# Designing a minibinder for citrate lyase holo-[acyl-carrier protein] synthase

Our target was citrate lyase holo-[acyl-carrier protein] synthase from Anaeromyxobacter.

Target sequence: MAPSSTPYEESKGSILAARDARQAEMDRHLGAGALVLAVSLGIPGAEKTPPGAVALFAWAVGQVLEAFPGARLLHSCSDALGPFALFAAPASPAEAKARCVGIEASCPAARLVDLDVYSPRGASIDRASLQLPPRTCLCCEQPARECICLGRHGFPEIVARARALLAGLGS

Starting binder sequence: MRFNNPETKEKYEKALEIAKKKLREKFPELSEEDVEIFASQVAYILANLGKVSEEDIERFLSLFPSAEELFLRGDFFINQLD

In silico complex, binder last:
């Protein structure tokens, strides 16, 4: 008899497929002479599109279009990791990263938004290259990388914080 | 996977073999295919954090009660590295 898939095995397969599809779409656009912005959400927990996530993503896309006049949509989808979009934008890499960091800091729920910047040559632009402080933790005032290293917050706490941030978006 | 820093890629490659060893030890039920996938995720996260010693990897894995939870949380942790 053929073995059946478990719910975990089906979720793993769909997440892996989403990772691969996103990377393939990025590869079609990166390094082709345009500055590329990737818009996604960093949702903790197994449910990657909880209530409020679609509204938050729509808000984030609106912020990108406002901050980058002349941005062009290259790709948009929803997959096992949630909503995703790519834009080409007319800005220098440093300007683009600074604007994206500003959007991510502009309201509490924006902490769940992930705006990635890629140079016209396809290089990822990070906060450190602009001498900006690292991303703060979802749950406290410390750097996120420090909280990950120390295991400062359990996953139920992290998920609850994310859900509270999403709920606050509608208030 | 994208590495913009050759030193981070080198750390990843070093951490990958340690992560495979530690995953087999902690989660003996994993298939070798899953060991490869999960070790790549762990090594990527820890290389970007600069935490690639055997003790660092063991400590990170101790945060997860199951391999399933490790896999499902990985994308969140990767998102936090930017």

Nobody measured binding here: every structure and outcome was a computed prediction.

## The binder's fourth helix

We began with L72Y and R73A. The binder's L72 had a backbone hydrogen bond to the target's K48, and R73 lay against the target's F155. The prediction was that this pair may make the binder more potent, so both substitutions were carried forward. Y72 kept the backbone bond, settled against the target's Y8, S11, I15, G45 and A46, and hydrogen-bonded to S11, while A73 still touched F155. The ring plausibly filled space that leucine left empty, though the credit could not be divided.

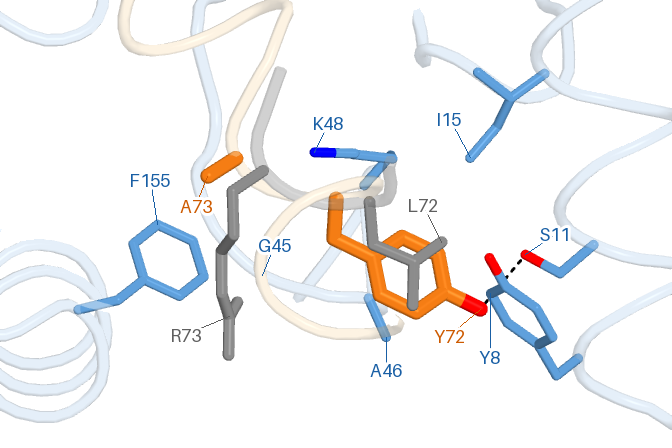
L72Y and R73A, with old side chains gray, new ones orange, and target residues including Y8, S11, I15 and F155 blue. Dashes in these pictures mark polar contacts in a single prediction; the text follows the consensus of the predictions, so the two can differ.

## The rim around target residues 145 to 155

The next candidate carried L63A and E69A. L63 touched the target's G151 and shared a backbone hydrogen bond with its F155, which E69 also touched. We assessed binding, and it was predicted to be about as strong as for the best design so far, which we kept. A63 lost G151 but retained the backbone bond, and A69 still reached F155. Neither original side chain seemed essential.

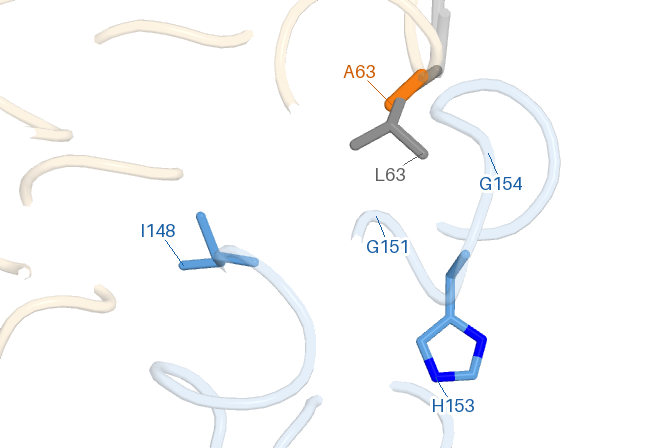
L63A beside the target's I148, G151, H153 and G154.

Then came L49F and R59H. L49 rested on the target's R145, I148 and C149, and R59 on its L150. Together these were expected to leave complex formation about the same, and neither was adopted. F49 covered the same residues as leucine, while H59 made no lasting contact. Apparently a larger hydrophobic group at 49 found nothing more to cover.

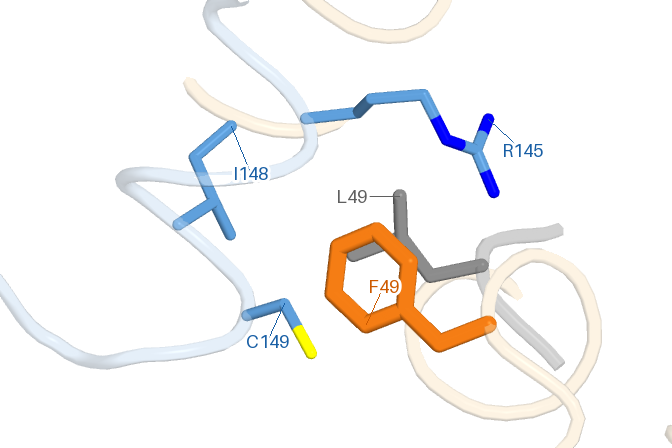
L49F with the target's R145, I148 and C149.

## The target's N-terminal helix

Here we examined F71Y with A73R, which restored the starting arginine. F71 lay across the target's Y8, K12, I15 and L16, and A73 touched its F155. Predicted binding was greatly diminished. Y71 held only Y8 and I15, while R73 still met F155. A hydroxyl may fit poorly on this largely nonpolar patch, but the arginine could also have contributed.

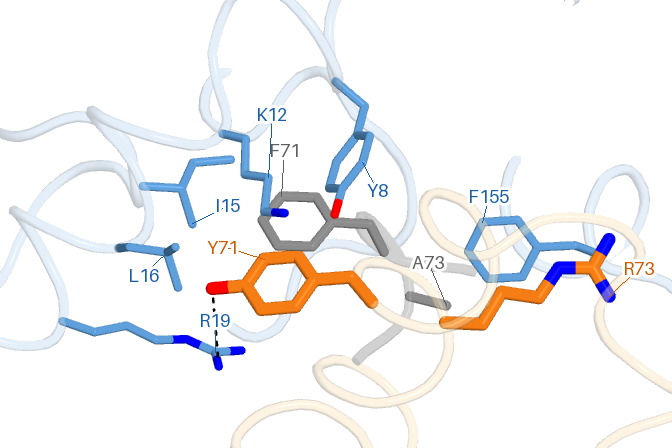
F71Y and A73R with the target's Y8, K12, I15, L16, R19 and F155.

L63E and F71D put acids in place of the leucine on the target's G151 and the phenylalanine on its N-terminal helix. After these substitutions, the binder was predicted to bind more loosely. E63 had no stable contact. D71 hydrogen-bonded to the target's Y8 and formed a salt bridge with R19, but left K12, I15 and L16. The polar gains apparently did not repay the lost packing.

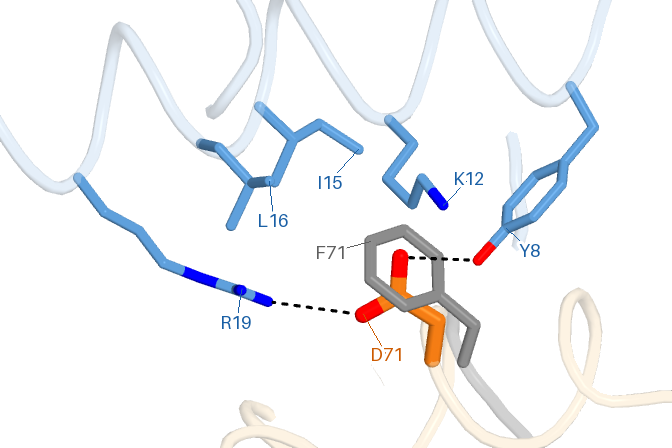
F71D facing the target's Y8, K12, I15, L16 and R19.

Next, F71I was paired with A73R, again changing the ring on the target's helix and the alanine on its F155. The prediction was that they may leave the binder far less potent. I71 touched the target's Y8, S11, K12 and I15 but missed L16, and R73 kept F155. Hydrophobicity alone may not replace the ring's reach, although the arginine again clouded the comparison.

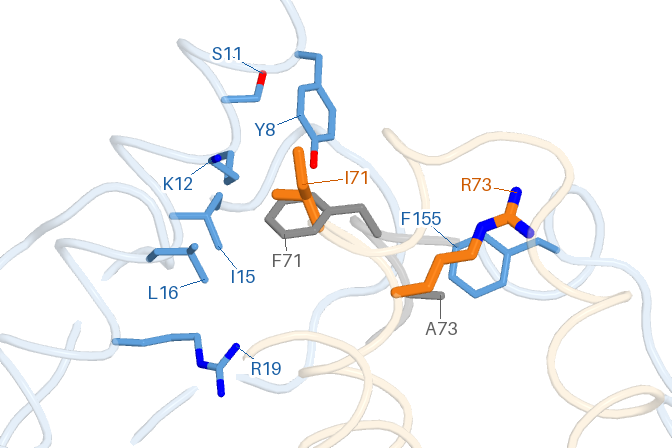
F71I and A73R near the target's Y8, S11, K12, I15, L16 and F155.

## The pocket around the target's P44

We turned to L63K and F76Q. L63 sat on the target's G151, and F76 nestled among its P44, L138 and I158. This candidate was predicted to bind much less strongly than the best design so far. K63 only grazed target residues 148 to 151, and Q76 retained just P44. Since alanine had been tolerated at 63, I suspected the vacated hydrophobic pocket, without being able to clear the lysine.

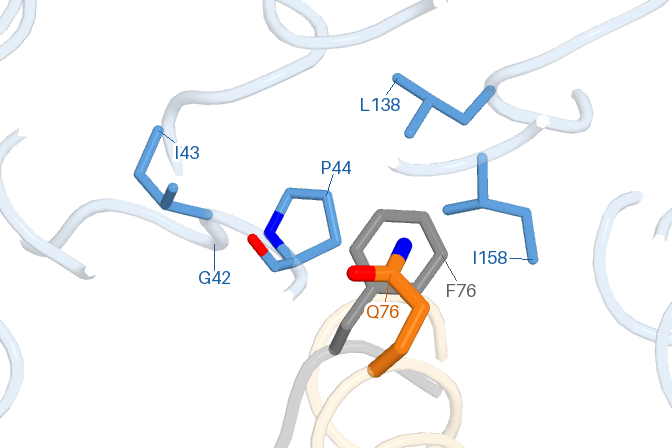
F76Q among the target's G42, I43, P44, L138 and I158.

F38H and F76T changed a ring that only brushed the target's Y8 and K12, along with that same pocket residue. In the prediction, the pair disfavored complex formation. H38 brushed Y8 alone, and T76 touched the target's P44 and F155 but not L138 or I158. Threonine was probably too short and polar for the pocket.

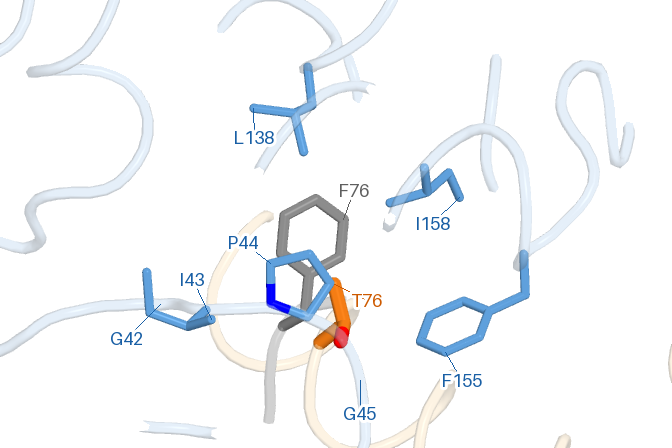
F76T with the target's P44, L138, F155 and I158.

## Both flanks of the interface

We then examined L49Q with F71D. L49 covered the target's R145, I148 and C149, while F71 covered its Y8, K12, I15 and L16. Modelled binding fell sharply. Q49 lost I148, and D71 held only Y8, this time without the salt bridge. Making both hydrophobic contacts polar probably loosened the two flanks at once.

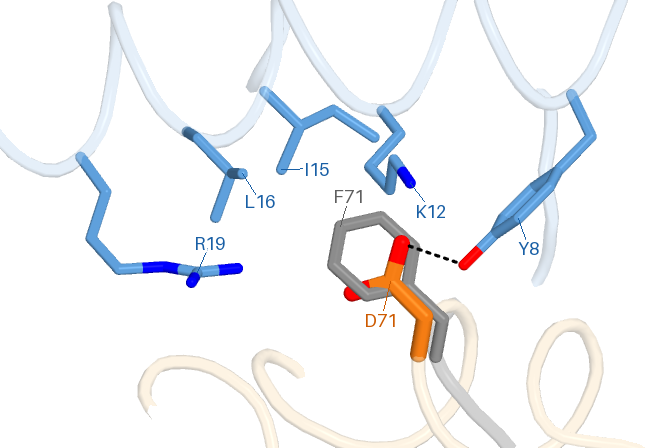
F71D against the target's Y8, K12, I15, L16 and R19.

## Polar contacts toward the binder's C-terminus

The following candidate introduced D75P and N79P. D75 formed a salt bridge with the target's R19, and N79 hydrogen-bonded to its D114 and, through the backbone, R135. Afterwards the binder was expected to bind much as before, and the prolines were not kept. P75 touched the target's L81 and P79 its D114, with those polar bonds gone. Prolines usually disturb helices, but new packing, including F76 against the target's G42 and L112, may have compensated.

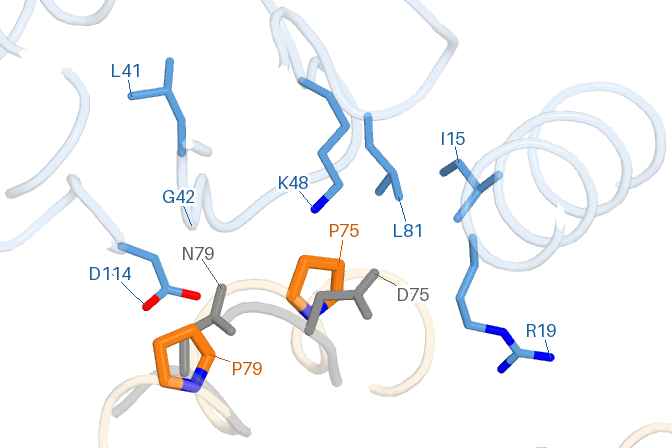
D75P and N79P near the target's R19, L81 and D114.

F60I and D82W came next. F60 touched the target's I148. D82 formed a salt bridge with the target's K97 and hydrogen bonds with R127, despite lying near the like-charged D126. By prediction, the pair may make the binder less potent. I60 hardly reached I148. W82 touched D126 and made a backbone bond to K97, but lost the salt bridge and the R127 bonds. Either loss could have mattered.

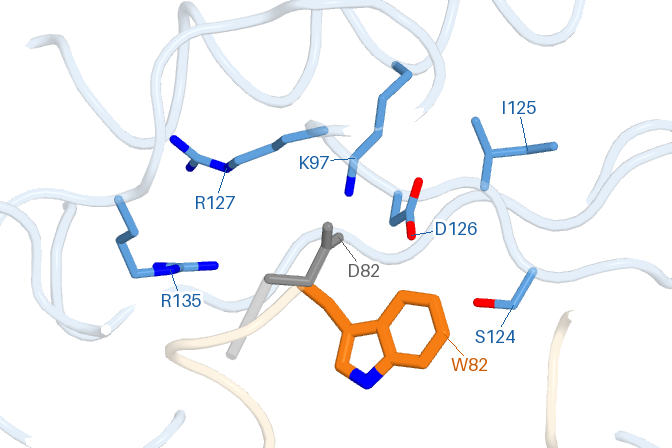
D82W beside the target's K97, D126 and R127.

## The pocket and its neighbors

We next tried R59Y and F76W. R59 rested on the target's L150, and F76 on its P44, L138 and I158. This candidate was predicted to bind more strongly and became the best design so far, retaining Y72 and A73. Y59 hydrogen-bonded to the backbone of L150. W76 kept the old contacts, added the target's G42, I43 and F155, and hydrogen-bonded to the G42 backbone. Tryptophan offers both a broad surface and an NH donor, which plausibly suited a pocket edged with backbone, though neither substitution was tested alone.

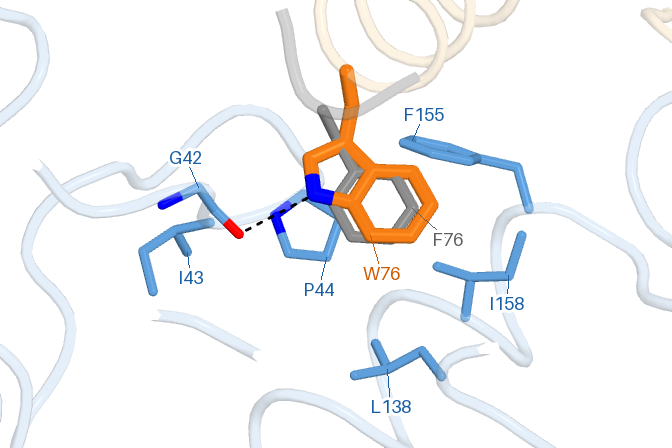
F76W with the target's G42, I43, P44, L138, F155 and I158.

From that design we made F77Y and Q80E. F77 lay against the target's I148 and I158, and Q80 hydrogen-bonded to its R111. The pair made little predicted difference to complex formation and was set aside. Y77 kept the same partners. E80 formed salt bridges with the target's R111 and R135 but sat near its D114, so repulsion may have offset attraction.

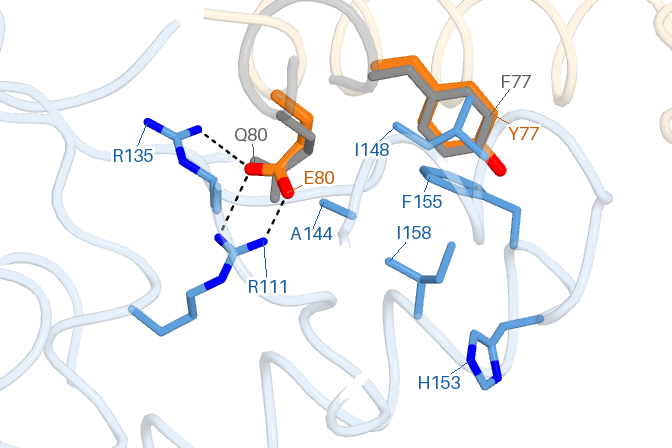
F77Y and Q80E with the target's R111, R135, I148 and I158.

We also examined N5T with F77Y. N5 had no persistent target contact, and F77 touched the target's I148 and I158. Predicted binding was diminished. T5 remained out of contact and Y77 kept both partners, so the contacts did not explain the drop.

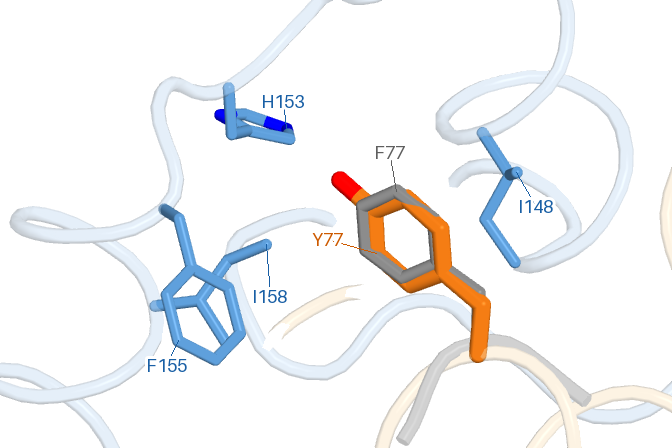
F77Y beside the target's I148, H153, F155 and I158.

## The edges of the interface

F38W and Y59E replaced a ring on the target's K12 and the tyrosine bonded to its L150 backbone. After these substitutions, the binder was expected to bind far more loosely. W38 still touched K12, but E59 lost contact, and the bonds from W76 to the target's G42 and from Q80 to its R111 disappeared. Histidine at 59 had earlier lost contact without evident cost, so the new charge or the bulk at 38 may have unsettled the fit.

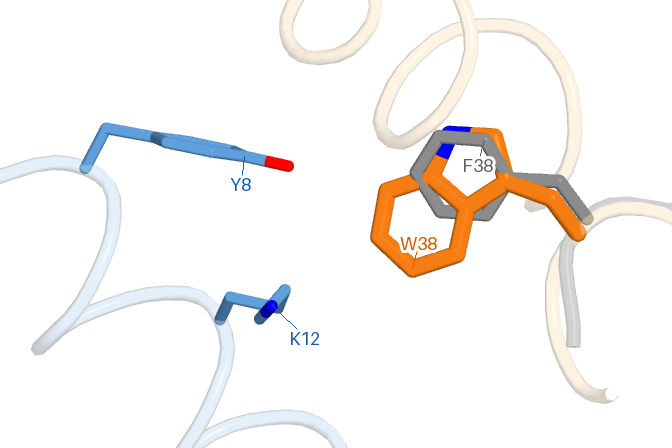
F38W next to the target's Y8 and K12.

Another candidate combined K21E and Q80E. K21 had no regular target partner, while Q80 bonded to the target's R111. The prediction was that they may leave the binder about equally potent, and we kept neither. E21 stayed out of contact, and E80 again bridged the target's R111 and R135. The cost of stripping water from those charges may have cancelled their attraction.

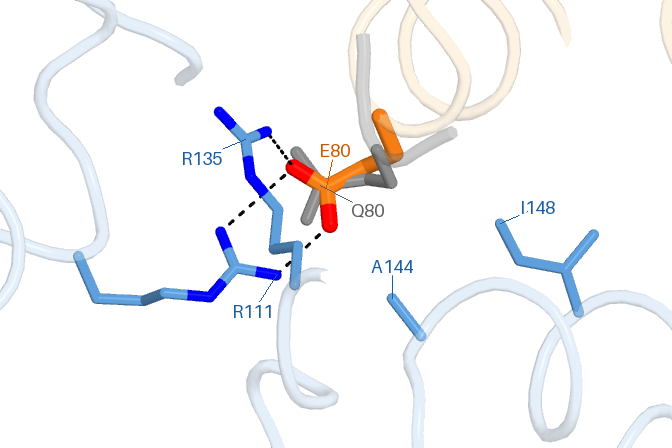
Q80E with the target's R111, R135, A144 and I148.

## What this target wants

The best design overall carried R59Y, L72Y, R73A and F76W. It was predicted to bind far better than the starting design, with a confidently modelled interface.

Final binder sequence: MRFNNPETKEKYEKALEIAKKKLREKFPELSEEDVEIFASQVAYILANLGKVSEEDIEYFLSLFPSAEELFYAGDWFINQLD

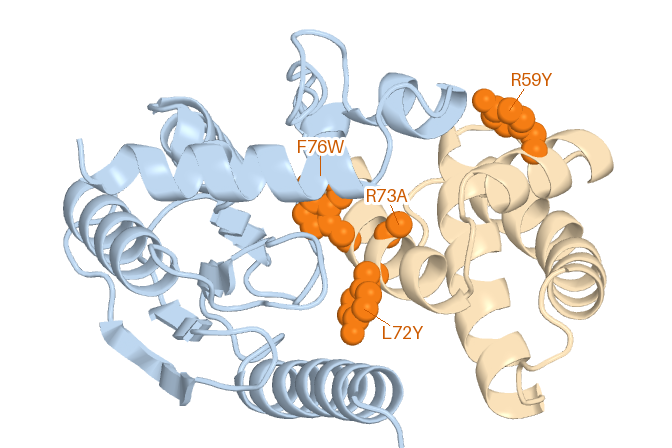
The final complex, with the target pale blue, the binder pale orange, and side chains that differ from the start as orange spheres.

The predictions favored a row of aromatic residues on the binder's fourth helix. F71 covered the target's Y8, K12, I15 and L16, Y72 packed alongside and bonded to S11, W76 filled the P44 pocket and bonded to G42, and F77 met I148 and I158. Around these, they favored a hydrophobic residue at 49, tyrosine at 59 and alanine at 73. At the edge, the binder's D34 and D75 paired with the target's K12, R19 and K48, although D75 appeared replaceable.

The predictions argued against replacing F71, putting smaller polar residues at 76, or combining tryptophan at 38 with glutamate at 59. Extra salt bridges at 80 brought no predicted gain. Because substitutions always came in pairs, these preferences remained inferences, but their common theme was close aromatic packing, supported by well-placed hydrogen bonds.